The target is an acyl carrier protein from an unclassified Flavobacterium.

Target sequence: MDKAEFIEKVKEQFLDPVDDLGFDDNFRDFGSYDSLTGMTIMVMIKDEFGYDITEADYRNQKTIQQLFDLVTSRTA

Starting binder: SIRLERRERPNSGRITIPLDGEEYEIDFLLHDGEPVIPEGFPAFRNGRPVDRYLSREDSERAKAAVLAELARQ

Modelled complex:
Amino acid sequence: MDKAEFIEKVKEQFLDPVDDLGFDDNFRDFGSYDSLTGMTIMVMIKDEFGYDITEADYRNQKTIQQLFDLVTSRTA
Amino acid sequence: SIRLERRERPNSGRITIPLDGEEYEIDFLLHDGEPVIPEGFPAFRNGRPVDRYLSREDSERAKAAVLAELARQ
């Protein structure tokens, strides 16, 4: 999965559209982000990459770019 | 008690369970029938987050409670 596909899958987890969310934005500041949004992103990463990301690692990522870099580094 | 989300997140819910002798509300997802409740996420009271973050033991206890309540259907 490339980065463009990844950000679209992340955006799908939000209840409200976040069409303006970019790779270098803090995604926790967009839409109605809440703990359930975070849980669904973690589940998507498990489903798409087979990676059981910990909450601690997830919490440390502020941008989509950081999250993608972490996920791909742990699954390469 | 257990409350499944009936609005925009059909595979989510909230369960109320005792932790250390006090009742807390815990958000969860269902993924392929399995509860997802990561450690480190906040607990709630009266619909608002409180200063308690789920330990691994809290998370496992909450997942077990979700499964038990769903089995009662």

Every structure and binding outcome described here is a computational prediction, and none comes from an experiment.

Problem: The starting binder is the first template, the best design so far. What happens with arginine in place of its loop residue Glu8 and, on its second strand, asparagine in place of both Asp27 and His31 and isoleucine in place of Leu29?

Solution: Computed binding goes down sharply, and the variant has no reliable pose. In the template, Glu8 touches the target's Leu15, Asp27 and His31 hydrogen-bond to its Ser35 and Asp47, and Leu29 rests on its Leu36, Met39 and Thr40. Disturbing any of these could be responsible.

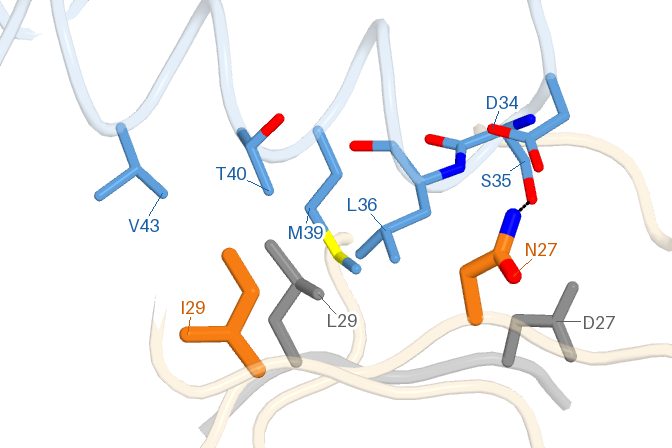
Isoleucine in place of Leu29 and asparagine in place of Asp27 near the target's Ser35, Leu36 and Met39, with old side chains gray, new ones orange and target residues blue. Each close-up shows one of several predicted models, with close polar atoms joined by dashes; the description keeps to bonds found in a majority of the models.

Problem: How does the binder fare with phenylalanine in place of Arg9 and valine in place of Phe41, both in loops?

Solution: The pair is predicted to impair binding, and the pose becomes uncertain. Phenylalanine cannot make Arg9's hydrogen bond to the target's Thr37. Valine probably covers less of the target's Ser35, Met39, Met42 and Glu55 than Phe41 does. Either loss may matter.

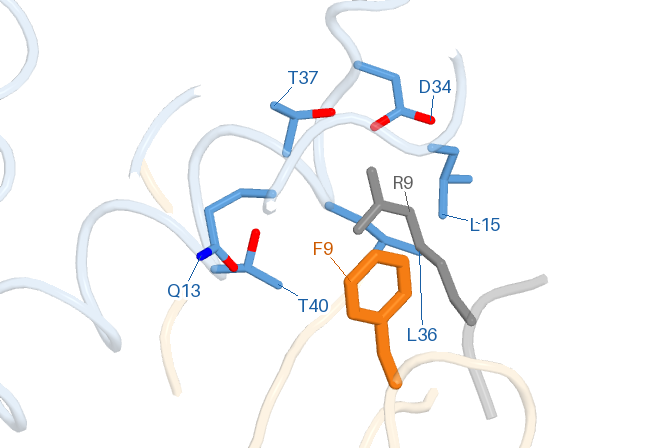
Phenylalanine in place of Arg9 beside the target's Leu15, Leu36 and Thr37.

Problem: What does aspartate in place of Pro38, in a binder loop, do?

Solution: The modelled interface improves greatly, and this variant becomes the template. Proline lies against the target's Met39 and Met42. Aspartate keeps the Met39 contact and adds a hydrogen bond to the target's Tyr33, which proline's side chain cannot form. That bond plausibly helps, although other contacts shift too: the binder's Val36 reaches the target's Met42, while Arg9 loses its bond to the target's Thr37.

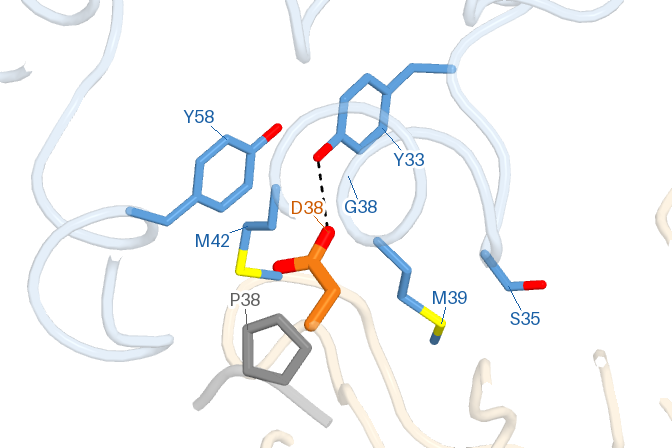
Aspartate in place of Pro38 near the target's Tyr33 and Met39, with the old binder overlaid on the new pose.

Problem: What if the binder has arginine in place of both Glu5, in a loop, and Ser12, on the first strand?

Solution: This variant outperforms the template in silico and replaces it. Position 5 has no lasting target contact before or after, and Arg12 only grazes the target's Leu36, which serine sat against. Nearby, the binder's Arg7 gains contact with the target's Leu15 and a salt bridge to its Asp34. Added positive charge may suit this acidic target, but neither edit can be credited alone.

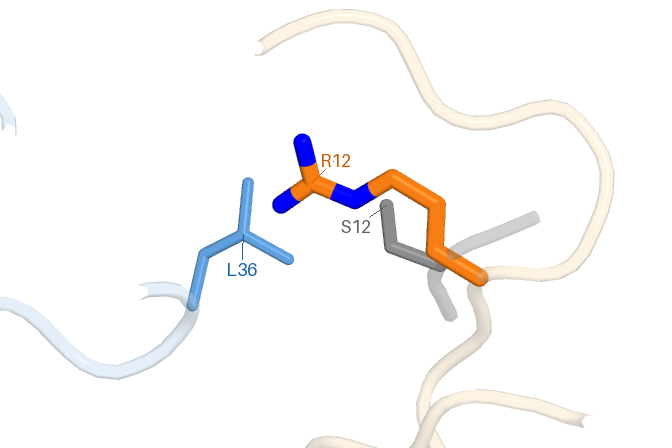
Arginine in place of Ser12 beside the target's Leu36.

Problem: What follows from tryptophan in place of Tyr53 and glutamate in place of Leu54, neighbours in a binder loop?

Solution: The variant is predicted to bind far more weakly and has no dependable pose. In the template, Tyr53 brushes the target's Arg59, and Leu54 hydrogen-bonds to it through the backbone. Glutamate might seem a natural partner for arginine, but either edit could distort the loop that presents this bond.

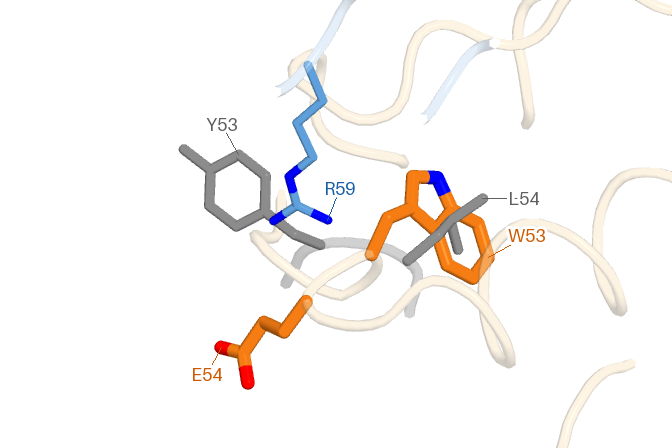
Glutamate in place of Leu54 and tryptophan in place of Tyr53 near the target's Arg59, overlaid on the earlier pose.

Problem: Does glutamine in place of Arg61, on the binder's helix, make a difference?

Solution: Computed binding is essentially unchanged, so the template stays. Neither side chain steadily touches the target, which probably explains the tolerance, even though a few contacts around the target's Glu55, Ala56 and Arg59 drop away.

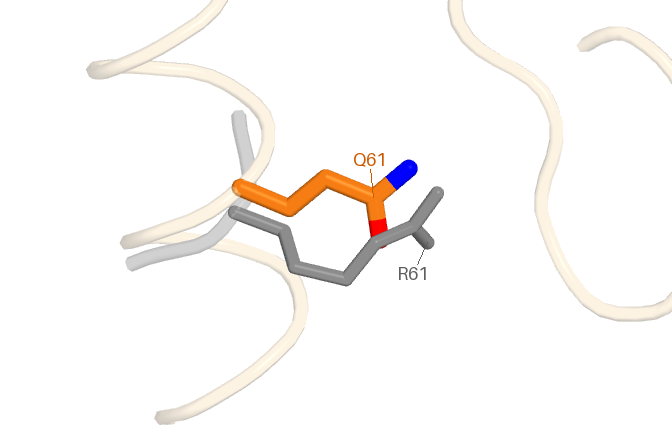
Glutamine in place of Arg61, with no target residue close enough to draw.

Problem: What is the effect of lysine in place of His31, on the binder's second strand?

Solution: The modelled interface deteriorates badly. Histidine fits against the target's Val43, Lys46 and Asp47 and hydrogen-bonds to Asp47. Lysine still touches Val43 and Lys46 and makes a salt bridge to Asp47, while the binder's Arg7 loses its contacts. A compact ring may fit better here than a flexible, charged chain beside the target's own lysine. A new salt bridge is no guarantee of a gain.

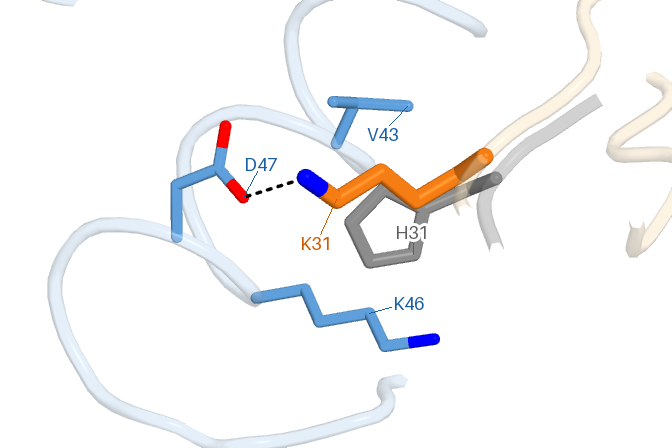
Lysine in place of His31 beside the target's Val43, Lys46 and Asp47.

Problem: How does glycine in place of the binder's Asp38 fare?

Solution: It is predicted to impair binding severely, with no trustworthy pose. Aspartate sits against the target's Gly38 and hydrogen-bonds to its Tyr33. Glycine, like the original proline, has no side-chain group to make that bond, and it may also loosen the loop.

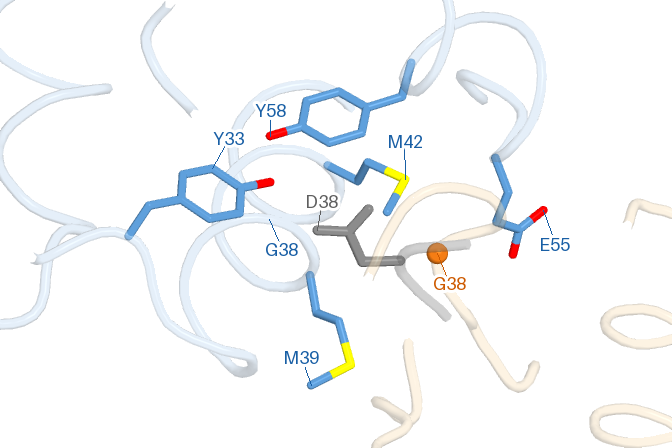
Glycine in place of Asp38 near the target's Tyr33 and Gly38, overlaid on the earlier pose.

Problem: What about leucine in place of Lys63, on the binder's helix?

Solution: Computed binding goes down steeply, and the pose is no longer well defined. Lysine lies along the target's Glu55 and forms a salt bridge with it. Leucine offers only hydrocarbon, so the missing charge pair is the likely cause.

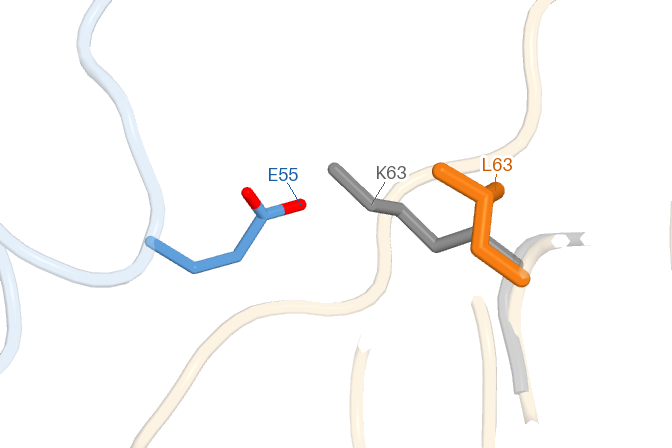
Leucine in place of Lys63 near the target's Glu55, overlaid on the earlier pose.

Problem: What comes of asparagine in place of Val36, on the binder's third strand?

Solution: The variant underperforms by a wide margin in silico and finds no reliable pose. Valine nestles against the target's Met39 and Met42. Asparagine is similar in size but polar, and its amide probably gives up water without finding good partners among the methionines.

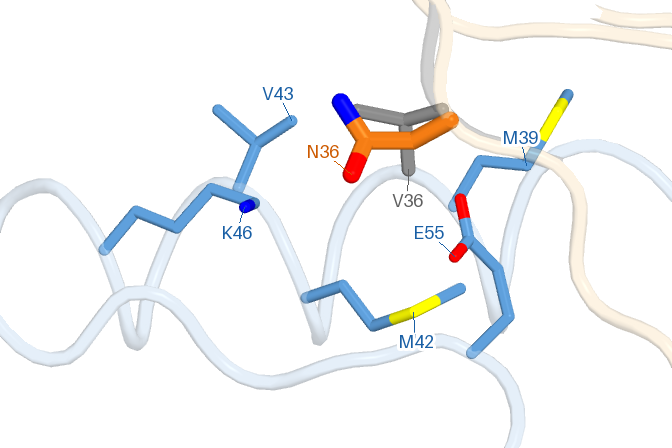
Asparagine in place of Val36 near the target's Met39 and Met42, overlaid on the earlier pose.

Problem: What happens with tyrosine in place of Phe28, on the binder's second strand?

Solution: The edit is predicted to improve binding and joins the template. Both rings only skim the target's Met39, so direct contact does not explain the gain. The binder's Arg12 picks up a hydrogen bond to the target's Ser35, suggesting an indirect effect.

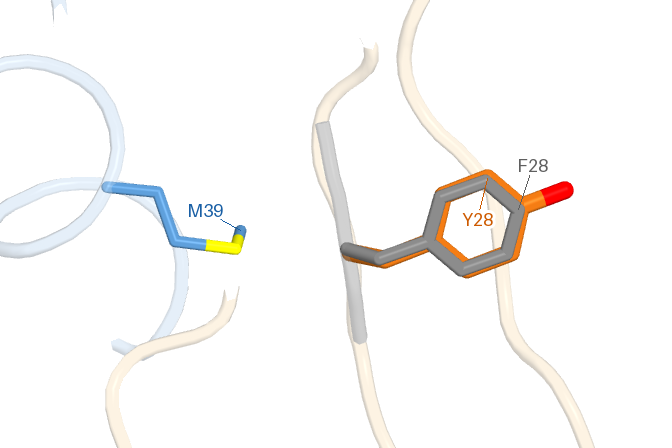
Tyrosine in place of Phe28 near the target's Met39.

Problem: How does the binder do with serine in place of Arg3, in a loop, and glutamate in place of Arg12, on the first strand?

Solution: Computed binding goes down. Serine gives up Arg3's light contacts around the target's Glu12 and Asp16. Glutamate loses Arg12's hydrogen bond to the target's Ser35 and most of its contact with Leu36 there. Both edits also make the binder more negative, which may be unwelcome near an acidic surface.

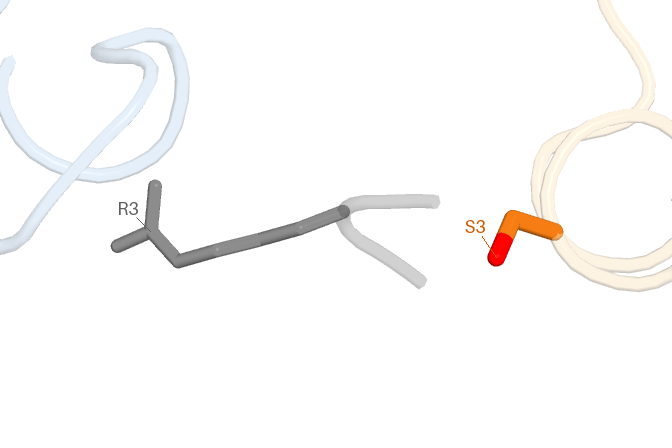
Serine in place of Arg3, with the old binder overlaid on the new pose and no target residue close enough to draw.

Problem: What does aspartate in place of Asn46, in a binder loop, bring?

Solution: The modelled interface holds about level, and the edit is not kept. Neither residue has a lasting target contact, so negative charge seems tolerable at this position.

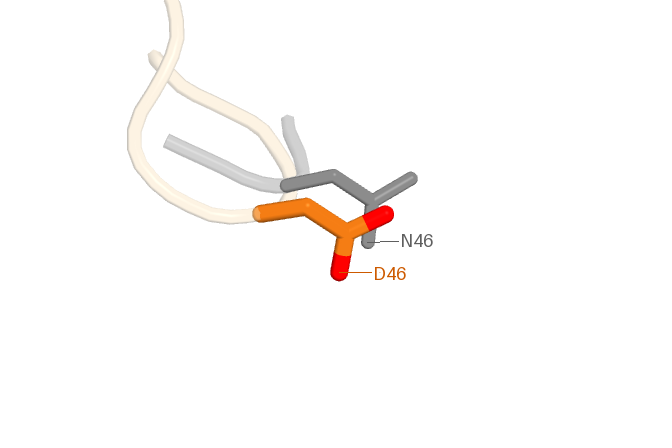
Aspartate in place of Asn46, with no target residue close enough to draw.

Problem: What if the binder has serine in place of the loop residue Arg6, with phenylalanine back in place of Tyr28?

Solution: This variant is predicted to bind more weakly. Serine loses Arg6's glancing contacts with the target's Glu12, Gln13 and Leu36, while position 28 still skims the target's Met39. Undoing the earlier tyrosine gain could account for the drop, so Arg6's share is unclear.

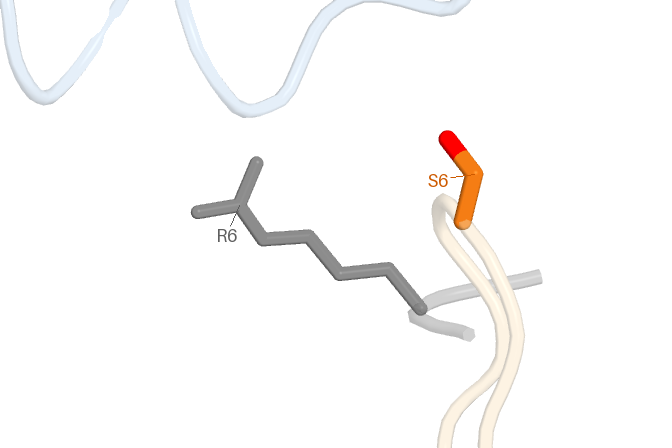
Serine in place of Arg6, with the old binder overlaid on the new pose and no target residue close enough to draw.

Problem: What results from glutamine in place of Arg7, in a binder loop, and tyrosine in place of Arg56, on the helix?

Solution: The modelled interface deteriorates. Arg7's salt bridge to the target's Asp34 disappears, along with its contacts to the target's Leu15 and Leu36, though the binder's Arg6 settles against Leu36. Tyrosine loses Arg56's contact with the target's Ala56. Each edit also removes positive charge, and their effects cannot be separated.

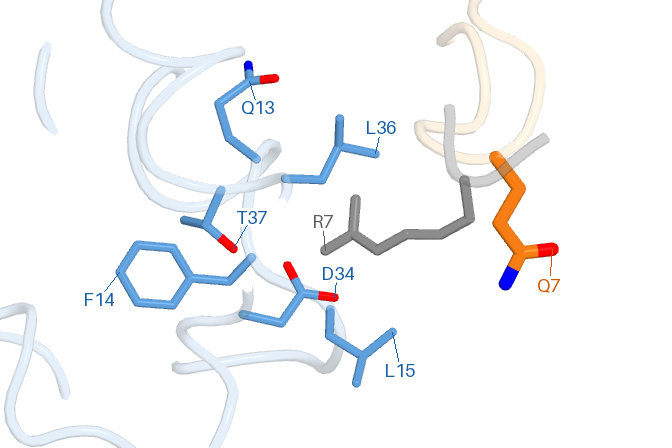
Glutamine in place of Arg7 near the target's Leu15, Asp34 and Leu36.

Problem: How does tyrosine in place of the binder's Leu54 fare on its own?

Solution: It underperforms heavily in silico. The backbone hydrogen bond to the target's Arg59 gives way to a faint touch, and the binder's Arg56 leaves the target's Ala56. A side chain can matter even when the contact is through the backbone, presumably by setting the loop's shape.

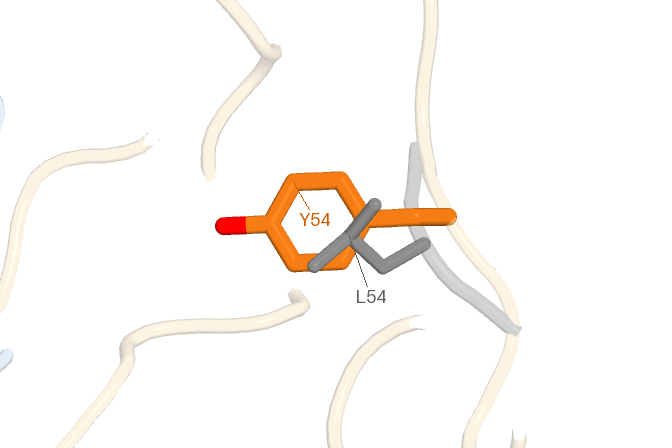
Tyrosine in place of Leu54, with no target residue close enough to draw.

Problem: What happens to the binder with glutamate in place of Arg3, phenylalanine in place of both Arg6 and Leu54, and tyrosine in place of Pro35 on the third strand?

Solution: Computed binding goes down drastically, leaving no credible pose. The replaced arginines lie lightly against the target around Glu12, Pro35 brushes the target's Glu55, and Leu54's backbone bonds to the target's Arg59. The result fits earlier losses involving positions 3, 6 and 54, but isolates no cause.

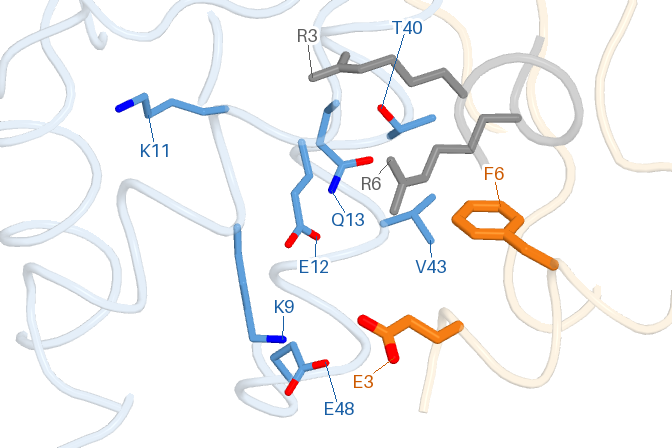
Phenylalanine in place of Arg6 and glutamate in place of Arg3 near the target's Lys11, Glu12 and Gln13, overlaid on the earlier pose.

Problem: What is the effect of lysine in place of the binder's Arg7?

Solution: Predicted binding stays about the same, and the template is retained. Like glutamine, lysine loses the contacts with the target's Leu15, Asp34 and Leu36, and the binder's Arg6 again meets Leu36. Those Arg7 contacts therefore look dispensable. The glutamine variant may have suffered instead from lost charge or from its edit at position 56.

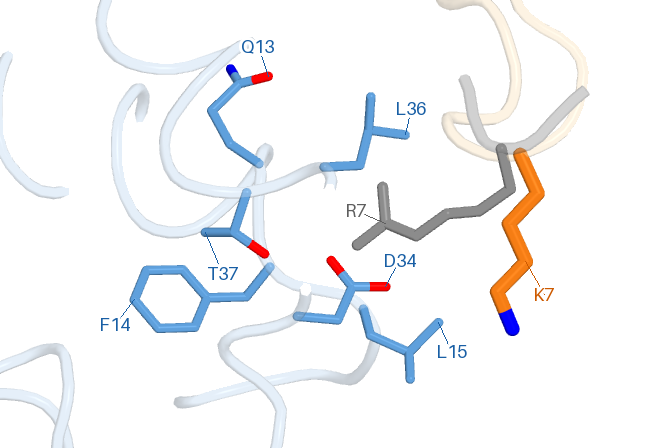
Lysine in place of Arg7 near the target's Leu15, Asp34 and Leu36.

Problem: What comes of proline in place of Glu8 and lysine in place of Asp32, in binder loops, with glutamate in place of Asp58 and glutamine in place of Arg61 on the helix?

Solution: The set is predicted to improve binding and becomes the template. Positions 8, 58 and 61 have no steady target contact before or after, and Arg12 loses its hydrogen bond to the target's Ser35. Lys32 newly grazes the target's Asp47, which suits a positive charge. The contacts explain little, and no edit earns sole credit, though Gln61 alone was neutral earlier.

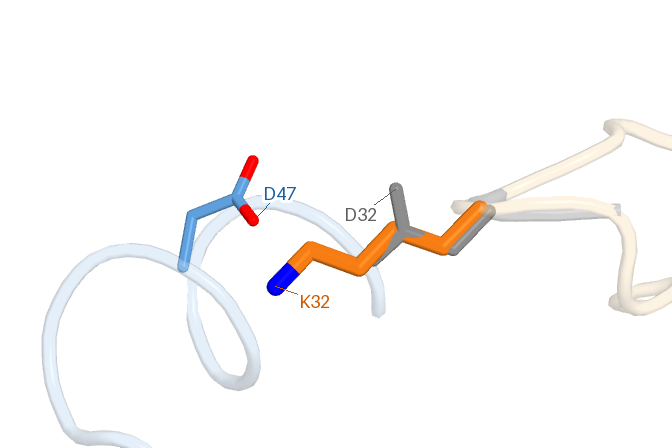
Lysine in place of Asp32 near the target's Asp47.

This last template is the best design overall, with a confidently modelled interface and much stronger predicted binding than the start. It carries Arg5, Pro8, Arg12, Tyr28, Lys32, Asp38, Glu58 and Gln61.

Final binder: SIRLRRRPRPNRGRITIPLDGEEYEIDYLLHKGEPVIDEGFPAFRNGRPVDRYLSREESEQAKAAVLAELARQ

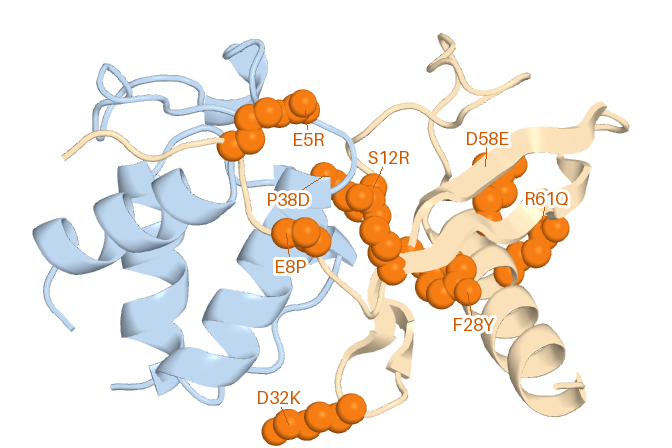
The whole final complex, with the target pale blue, the binder pale orange and side chains that differ from the start as orange spheres.

The predictions favor a nonpolar center ringed by matched polar contacts. In the center, the binder's Leu29 and Val36 cover the target's Leu36, Met39, Thr40 and Met42, while Phe41 lies against the target's Tyr33, Asp34 and Ser35. Around them, the best-supported choices are aspartate at 38 for the target's Tyr33, histidine at 31 for its Asp47, lysine at 63 for its Glu55 and leucine at 54 in the loop near its Arg59. Tyrosine is preferred at 28, apparently indirectly. The binder's Asp27 hydrogen-bonds to the target's Ser35, though it is never tested alone.

The models also favor a positively charged segment near the binder's N-terminus. In the final complex, Arg5 pairs with the target's Asp16, Arg6 pairs with its Asp34 and hydrogen-bonds to its Thr37, and Arg3 bonds to the backbone of its Phe14. These partners shift between models, so overall charge may matter more than any one pairing.

The predictions argue against stripping that charge, or placing asparagine at binder position 36, glycine at 38, lysine at 31, leucine at 63 or tyrosine at 54. Positions 46 and 61, which make no steady target contact, tolerate the polar edits tried.